User: How can a binder cover a mostly helical patch where greasy leucines and methionines lie beside positively charged side chains? The target is an anti-sigma factor antagonist from Gammaproteobacteria.

Target sequence: MRYEISQQGNSTVLQVNEERFDAKLAPQFREVLETLTPDLSPNVVLDISNVKFMDSSGLGAVMGVYKMLRDKKIAVANAQKPVQDLFKLTRMDRLIKTYTSVDEALATAV

Starting 85-residue minibinder: SLAYRQLKFLEQVSIDFIPYAIEEAEKAAEEGQEEYAKGLREAVKALKKIHKKREKLFKGSEKEQKKIKKEAQETFEKLLEFLRQ

In silico complex, binder last:
């Protein structure tokens, strides 16, 4: 999985640099987060601005990471309309807070 | 209708999510977490029942379609909350 990671104060920003968050990507996403766990800040922002498509395998991977990192605050930023609609229809947005921008997510984390 | 399209989208997501939930149940059973595994299997069974109701109500009014959509959303939300444990 192509990604970029940065630290900003008490927050880690993980940018997913893939267009499809599907069954092929899902196990790679889980492995990346598992590997990064020791270095994660108390607040984690998943920047999915590049993701054009997500299926239920992708949703499952996000939920799996949410469980893995339950001692942290996790948010999603920059979900495109199709992905945002998926979060709303499944009510995943009630479990994982979503923001329109990384800056907005970081402001709430402070 | 908007409600119909949203119901179809949610149904497709739920169908695709079932293999993930079954895999989690199998992993839980292998780790000796039988109550958790049983709970996941029961949640999957509930989702499948909702999908069968859709076929029966497919020709229903927009009001009936919205009702089934809400029931499916609530059922899926319960599965997500359970998986969060």
């Amino acid at each position: 999985m192509r990604y970029e990671i940065s630290q900003q104060g008490n927050s880690t920003v993980l940018q997913v640099n893939e267009e499809r968050f599907d069954a092929k990507l899902a196990p790679q996403f889980r492995e990346v987060l598992e590997t990064l766990t020791p270095d994660l800040s108390p607040n984690v922002v998943l920047d999915i601005s590049n993701v054009k498509f997500m299926d239920s395998s992708g949703l499952g991977a996000v939920m799996g990471v949410y469980k893995m990192l339950r001692d942290k605050k996790i948010a999603v930023a920059n979900a495109q309309k199709p992905v945002q609609d998926l979060f709303k229809l499944t009510r995943m947005d009630r479990l994982i807070k979503t923001y329109t921008s990384v800056d907005e997510a970081l402001a709430t984390a402070v | 209708s908007l409600a119909y399209r949203q119901l179809k989208f949610l149904e497709q997501v739920s169908i695709d999510f079932i293999p993930y939930a079954i895999e989690e149940a199998e992993k839980a059973a292998e780790e000796g977490q039988e109550e958790y595994a049983k709970g996941l299997r029961e949640a999957v069974k509930a989702l499948k029942k909702i999908h069968k109701k859709r076929e029966k109500l497919f020709k229903g009014s927009e009001k009936e379609q919205k009702k089934i959509k809400k029931e499916a959303q609530e059922t899926f939300e319960k599965l997500l909350e359970f998986l969060r444990q």

Advisor: It has to bury nonpolar surface without stranding polar groups. The starting binder uses mainly its first and third helices, which meet around target Leu89 and Thr90. All structures and outcomes here come from computation, not experiment.

User: In the first round, does methionine in place of Arg54 hurt binding?

Advisor: No, it is predicted to help, and this variant becomes the current lead. Neither side chain at this helix 2 position keeps contact with the target. Binder Lys69 and Gln73 newly rest against target Leu89, so the benefit may be indirect.

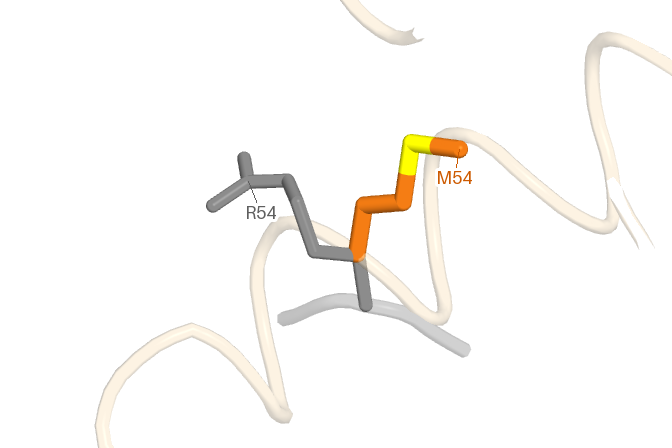
Methionine (orange) in place of Arg54 (gray), with no target residue (blue in other close-ups) near enough to draw. Dashes in these pictures mark polar contacts in a single prediction; the text goes by what most predictions agree on, which may be fewer bonds.

User: What is the impact of tyrosine in place of Glu74?

Advisor: Predicted binding strength is about the same, so the lead stays. This helix 3 glutamate only grazes target Arg91, and tyrosine finds no lasting partner.

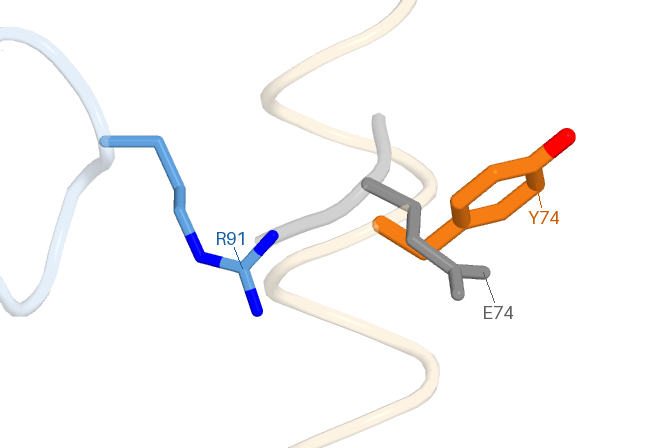
Tyrosine in place of Glu74, with target Arg91.

User: What is the effect of glutamate in place of Tyr36?

Advisor: Negligible, by prediction, and the lead stands. From helix 2, either residue merely brushes target Lys67, and the added charge yields no salt bridge.

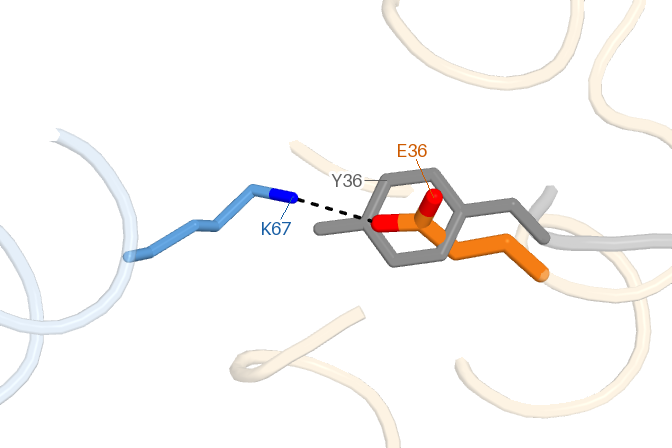
Glutamate in place of Tyr36, with target Lys67.

User: Would methionine in place of Leu10, with tyrosine in place of Phe17, give a stronger binder or a weaker one?

Advisor: Weaker, as modelled, so both are dropped. In the lead's helix 1, Leu10 lies against target Leu89 and Thr90, and Phe17 against target Met63. The variant has no reliable placement. A more flexible chain or an added hydroxyl might disturb that packing, but their effects cannot be separated.

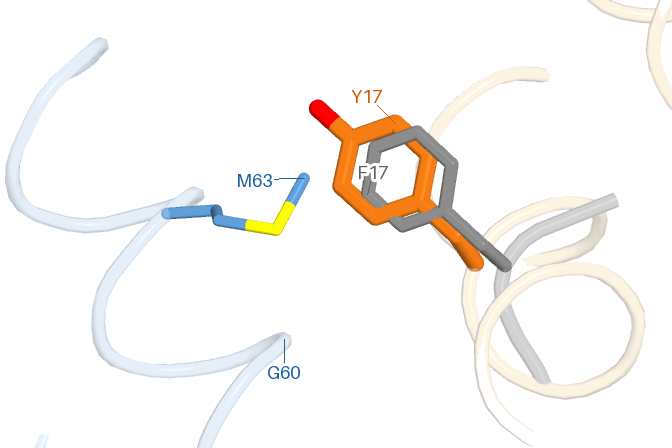
Tyrosine in place of Phe17, with target Gly60 and Met63.

User: Does lysine in place of Glu81 strengthen the binder's hold?

Advisor: No, computed binding stays roughly level, and the lead remains. This helix 3 lysine leans on target Leu95, which glutamate hardly reaches, but binder Lys69 and Gln73 lose their packing against target Leu89, perhaps cancelling the gain.

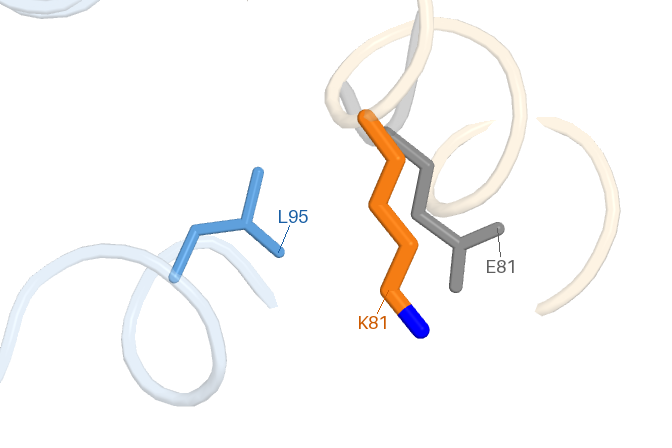
Lysine in place of Glu81, with target Leu95.

User: Do alanine in place of Glu74 and glutamate in place of Arg84 improve complementarity?

Advisor: No, predicted binding is essentially unchanged, and neither helix 3 change is kept. Alanine gives up a faint touch on target Arg91. Glu84 preserves the hydrogen bond to target Tyr66 but packs against target Leu95 instead, while binder Leu83 gains a backbone hydrogen bond to target Lys67.

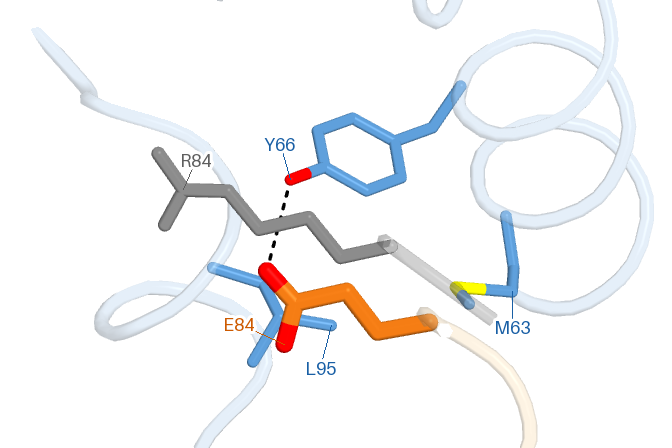
Glutamate in place of Arg84, with target Met63, Tyr66 and Leu95.

User: Is there any harm in methionine in place of Gln6 plus tryptophan in place of Glu24?

Advisor: Yes, predicted binding suffers badly, and the pair is discarded. On helix 1, Gln6 touches target Leu89, and Glu24 forms a salt bridge with target Lys67. Tryptophan cannot pair charges that way, but with no dependable model of the complex, either change could be responsible.

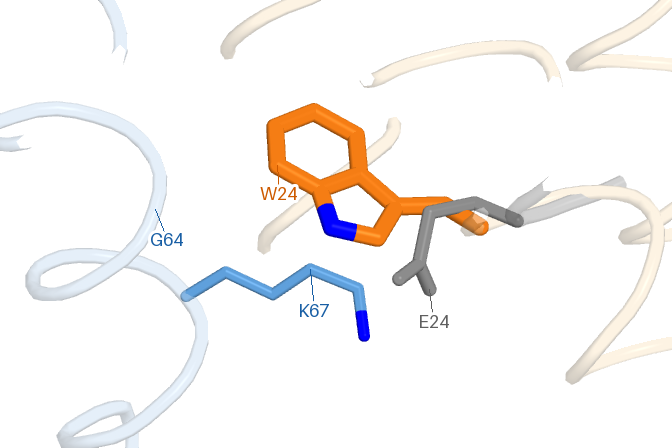
Tryptophan in place of Glu24, with target Gly64 and Lys67.

User: Identify the impact of tyrosine in place of Gln6.

Advisor: Computed binding strength falls sharply, so the lead keeps glutamine. The variant's position on the target is uncertain, but the space beside target Leu89 may not suit a rigid ring.

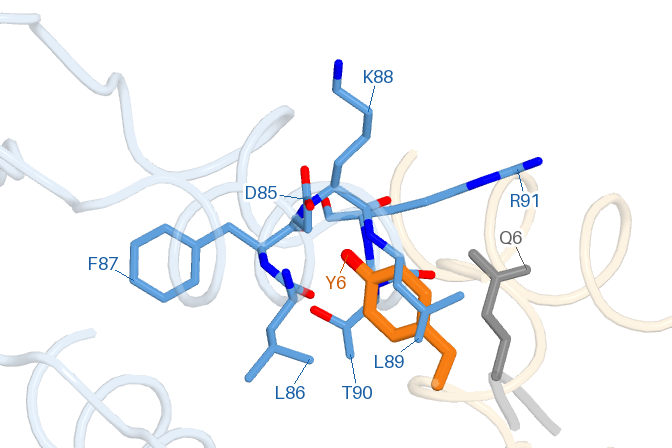
Tyrosine in place of Gln6, overlaid on the lead's pose, with target Asp85 through Arg91.

User: Sum up the effect of lysine in place of Arg41.

Advisor: Neutral, in the prediction, leaving the lead as it is. Neither residue engages the target steadily from helix 2. Binder Lys69 and Gln73 stop packing against target Leu89 at no evident cost, so those contacts alone probably do not explain the benefit of binder Met54.

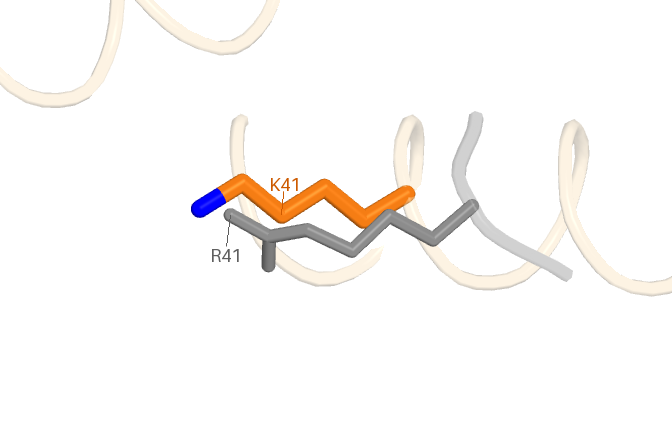
Lysine in place of Arg41, with no target residue close enough to show.

User: Hypothetically, would the binder fare worse or better with phenylalanine in place of Gln73?

Advisor: Far worse, by prediction, so the change is set aside. From helix 3, Gln73 hydrogen-bonds to the backbone of target Leu89 and nestles against that residue and target Arg91. No convincing complex emerges, plausibly because phenylalanine cannot supply that bond.

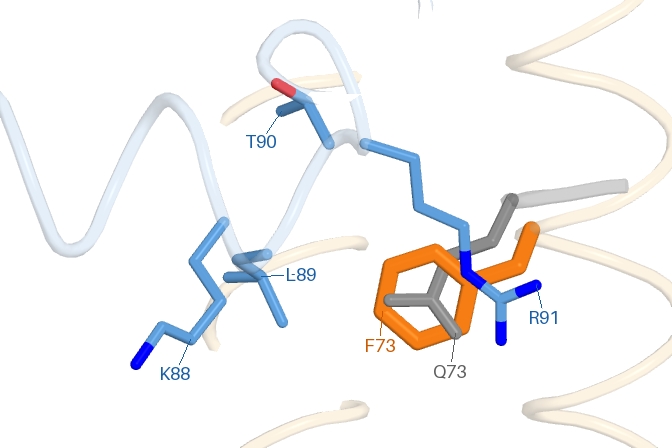
Phenylalanine in place of Gln73, with target Lys88 through Arg91.

User: Do isoleucine in place of Leu10 and aspartate in place of Glu74 tighten the hold?

Advisor: No, modelled binding barely moves, and the lead holds. Isoleucine keeps contact with target Leu89 but not Thr90, while aspartate gains a salt bridge to target Arg91. Binder Lys69 and Gln73 also lose their packing on target Leu89. Gains and losses may balance.

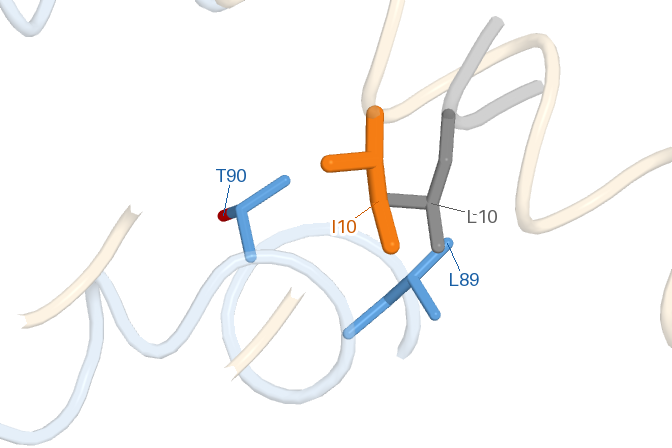
Isoleucine in place of Leu10, with target Leu89 and Thr90.

User: Does the fit improve with glutamine in place of Glu24 and isoleucine in place of Gln73?

Advisor: No, predicted binding worsens greatly, and neither is adopted. The changes remove the charge that pairs with target Lys67 and the amide that bonds to target Leu89's backbone. The variant cannot be placed with confidence, and either loss could matter.

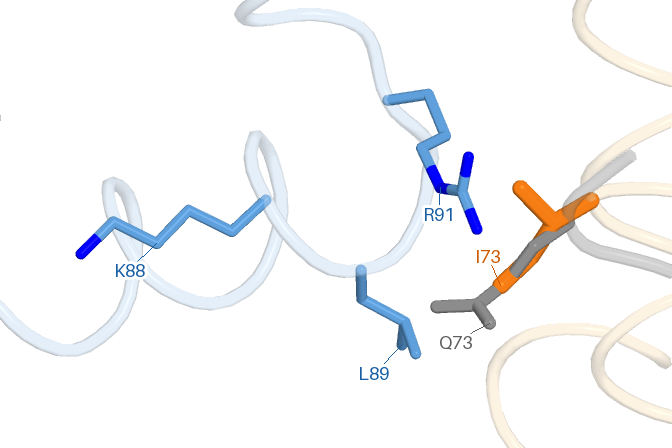
Isoleucine in place of Gln73, with target Lys88, Leu89 and Arg91.

User: Would glutamine in place of Glu77, with proline in place of Leu80, hurt?

Advisor: Yes, binding is expected to suffer severely, so the lead is retained. Glu77 forms salt bridges with target Arg91 and Arg94, and Leu80 sits against target Met63 and Leu95. There is no trustworthy pose to inspect, but glutamine lacks the charge and proline may distort helix 3.

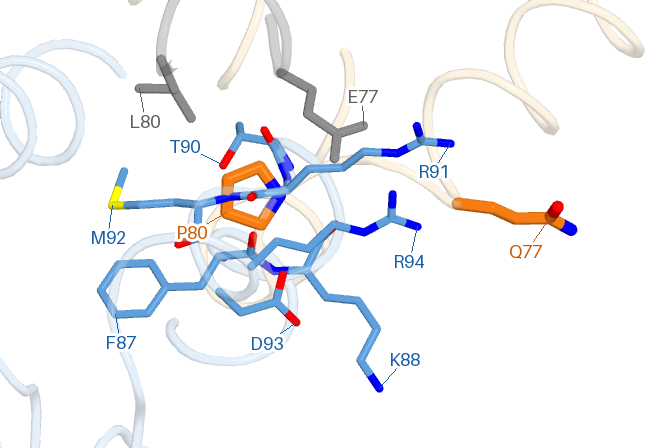
Proline in place of Leu80 and glutamine in place of Glu77, overlaid on the lead's pose, with target residues including Arg91 and Arg94.

User: What follows from isoleucine in place of Val13 and asparagine in place of Gln73?

Advisor: Predicted binding strength drops steeply, and both are left behind. Val13, on helix 1, touches target Ser56. Isoleucine might crowd that spot, or the shorter asparagine might miss target Leu89's backbone. The modelled arrangement is too uncertain to tell.

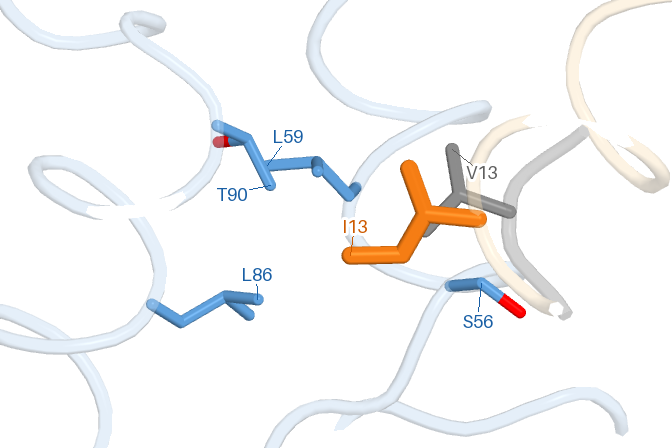
Isoleucine in place of Val13, with target Ser56, Leu59, Leu86 and Thr90.

User: Give me a verdict on tryptophan in place of Gln73.

Advisor: Decline, predicted to be large, so Gln73 stays. No well-defined complex results. Like the other replacements here, tryptophan probably cannot reproduce glutamine's hydrogen bond to the target backbone.

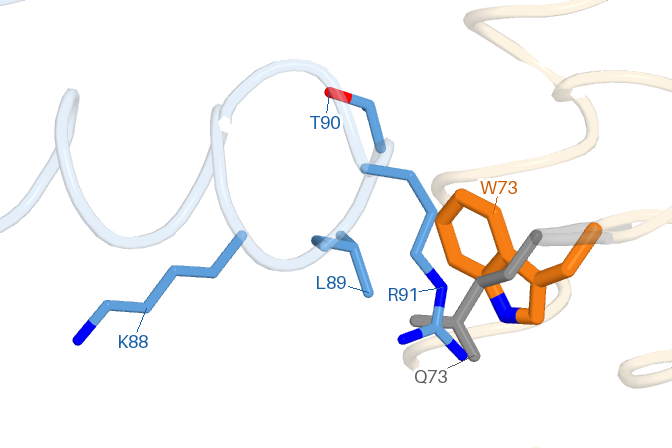
Tryptophan in place of Gln73, with target Lys88 through Arg91.

User: With glutamate in place of Asp16 and tyrosine in place of Leu80, would this design be worse at gripping the target, or better?

Advisor: Far better, as computed, and both join Met54 in the current lead. Tyr80 keeps leucine's contacts with target Met63 and Leu95, adds target Arg91 and Met92, and hydrogen-bonds to target Thr90's backbone. A ring tipped with a hydroxyl seems suited to this greasy patch with a polar edge.

On helix 1, position 16 still hydrogen-bonds to target Ser56, now through its own backbone. Binder Phe17 gains a similar bond, binder Tyr20 bonds to target Gly60's backbone, and binder Val13 reaches target Leu86. Binder Phe9 lets go of target Asp55, Ser56 and Leu59. Neither change can take sole credit.

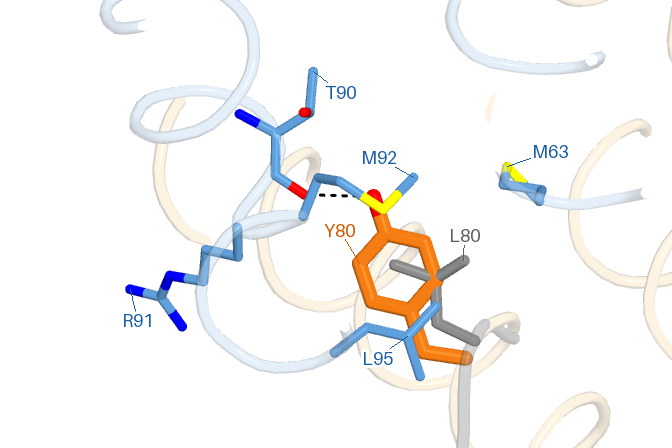
Tyrosine in place of Leu80, with target Met63, Thr90, Arg91, Met92 and Leu95.

User: Does glutamate in place of Tyr20 strengthen the hold?

Advisor: Yes, predicted binding strengthens greatly, making this the current lead. This helix 1 position trades its packing and hydrogen bond at target Gly60 for salt bridges to target Arg30 and Lys67, contact with target Met63, and a bond from its own backbone to that lysine. Charge pairing probably explains much of the gain. Binder Phe9 also recovers its lost contacts, although the backbone bonds to target Ser56 and binder Val13's contact with target Leu86 disappear.

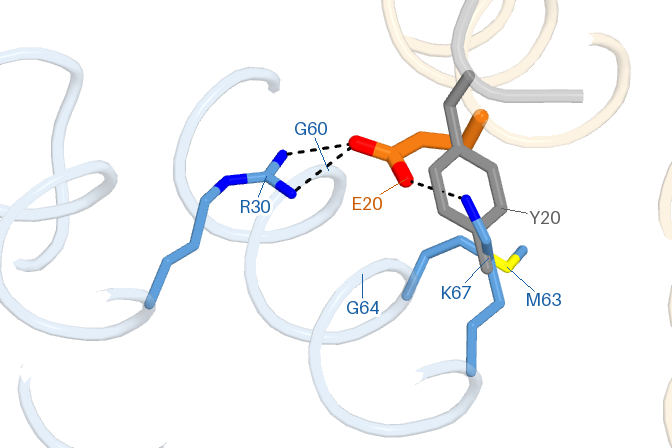
Glutamate in place of Tyr20, with target Arg30, Gly60, Met63, Gly64 and Lys67.

User: Which design ranks best overall?

Advisor: The one carrying Glu16, Glu20, Met54 and Tyr80, which is predicted to bind far better than the start.

Its sequence: SLAYRQLKFLEQVSIEFIPEAIEEAEKAAEEGQEEYAKGLREAVKALKKIHKKMEKLFKGSEKEQKKIKKEAQETFEKLYEFLRQ

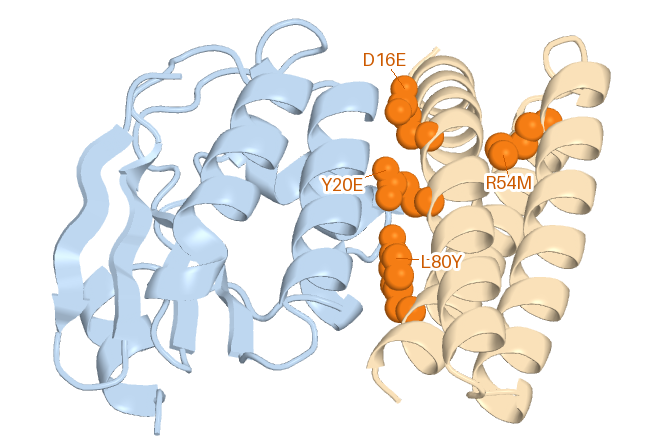
The whole final complex, with the target pale blue, the binder pale orange and side chains that differ from the start as orange spheres.

User: What does this target want from a binder?

Advisor: The predictions favor a nonpolar core bordered by acids. Binder Phe9, Leu10, Val13 and Phe76 gather around target Leu89 and Thr90, while binder Phe17 and Tyr80 cover target Met63 and Met92. Binder glutamates at 20, 23, 24 and 77 meet the target's basic rim of Arg30, Lys67, Arg70, Arg91 and Arg94.

They also favor side chains that hydrogen-bond to the target backbone: glutamine at 73 and tyrosine at 80, the latter assessed only alongside Glu16. The binder's methionine at 54 appears to help indirectly, while its positions 36, 41, 74, 81 and 84 tolerate the changes tried.

The predictions argue against replacing binder Gln73 or putting tyrosine at 6. Less certainly, since these changes come paired with others, they disfavor removing the binder's charge at 24 or 77, proline at 80, methionine at 6 or 10, and tyrosine at 17.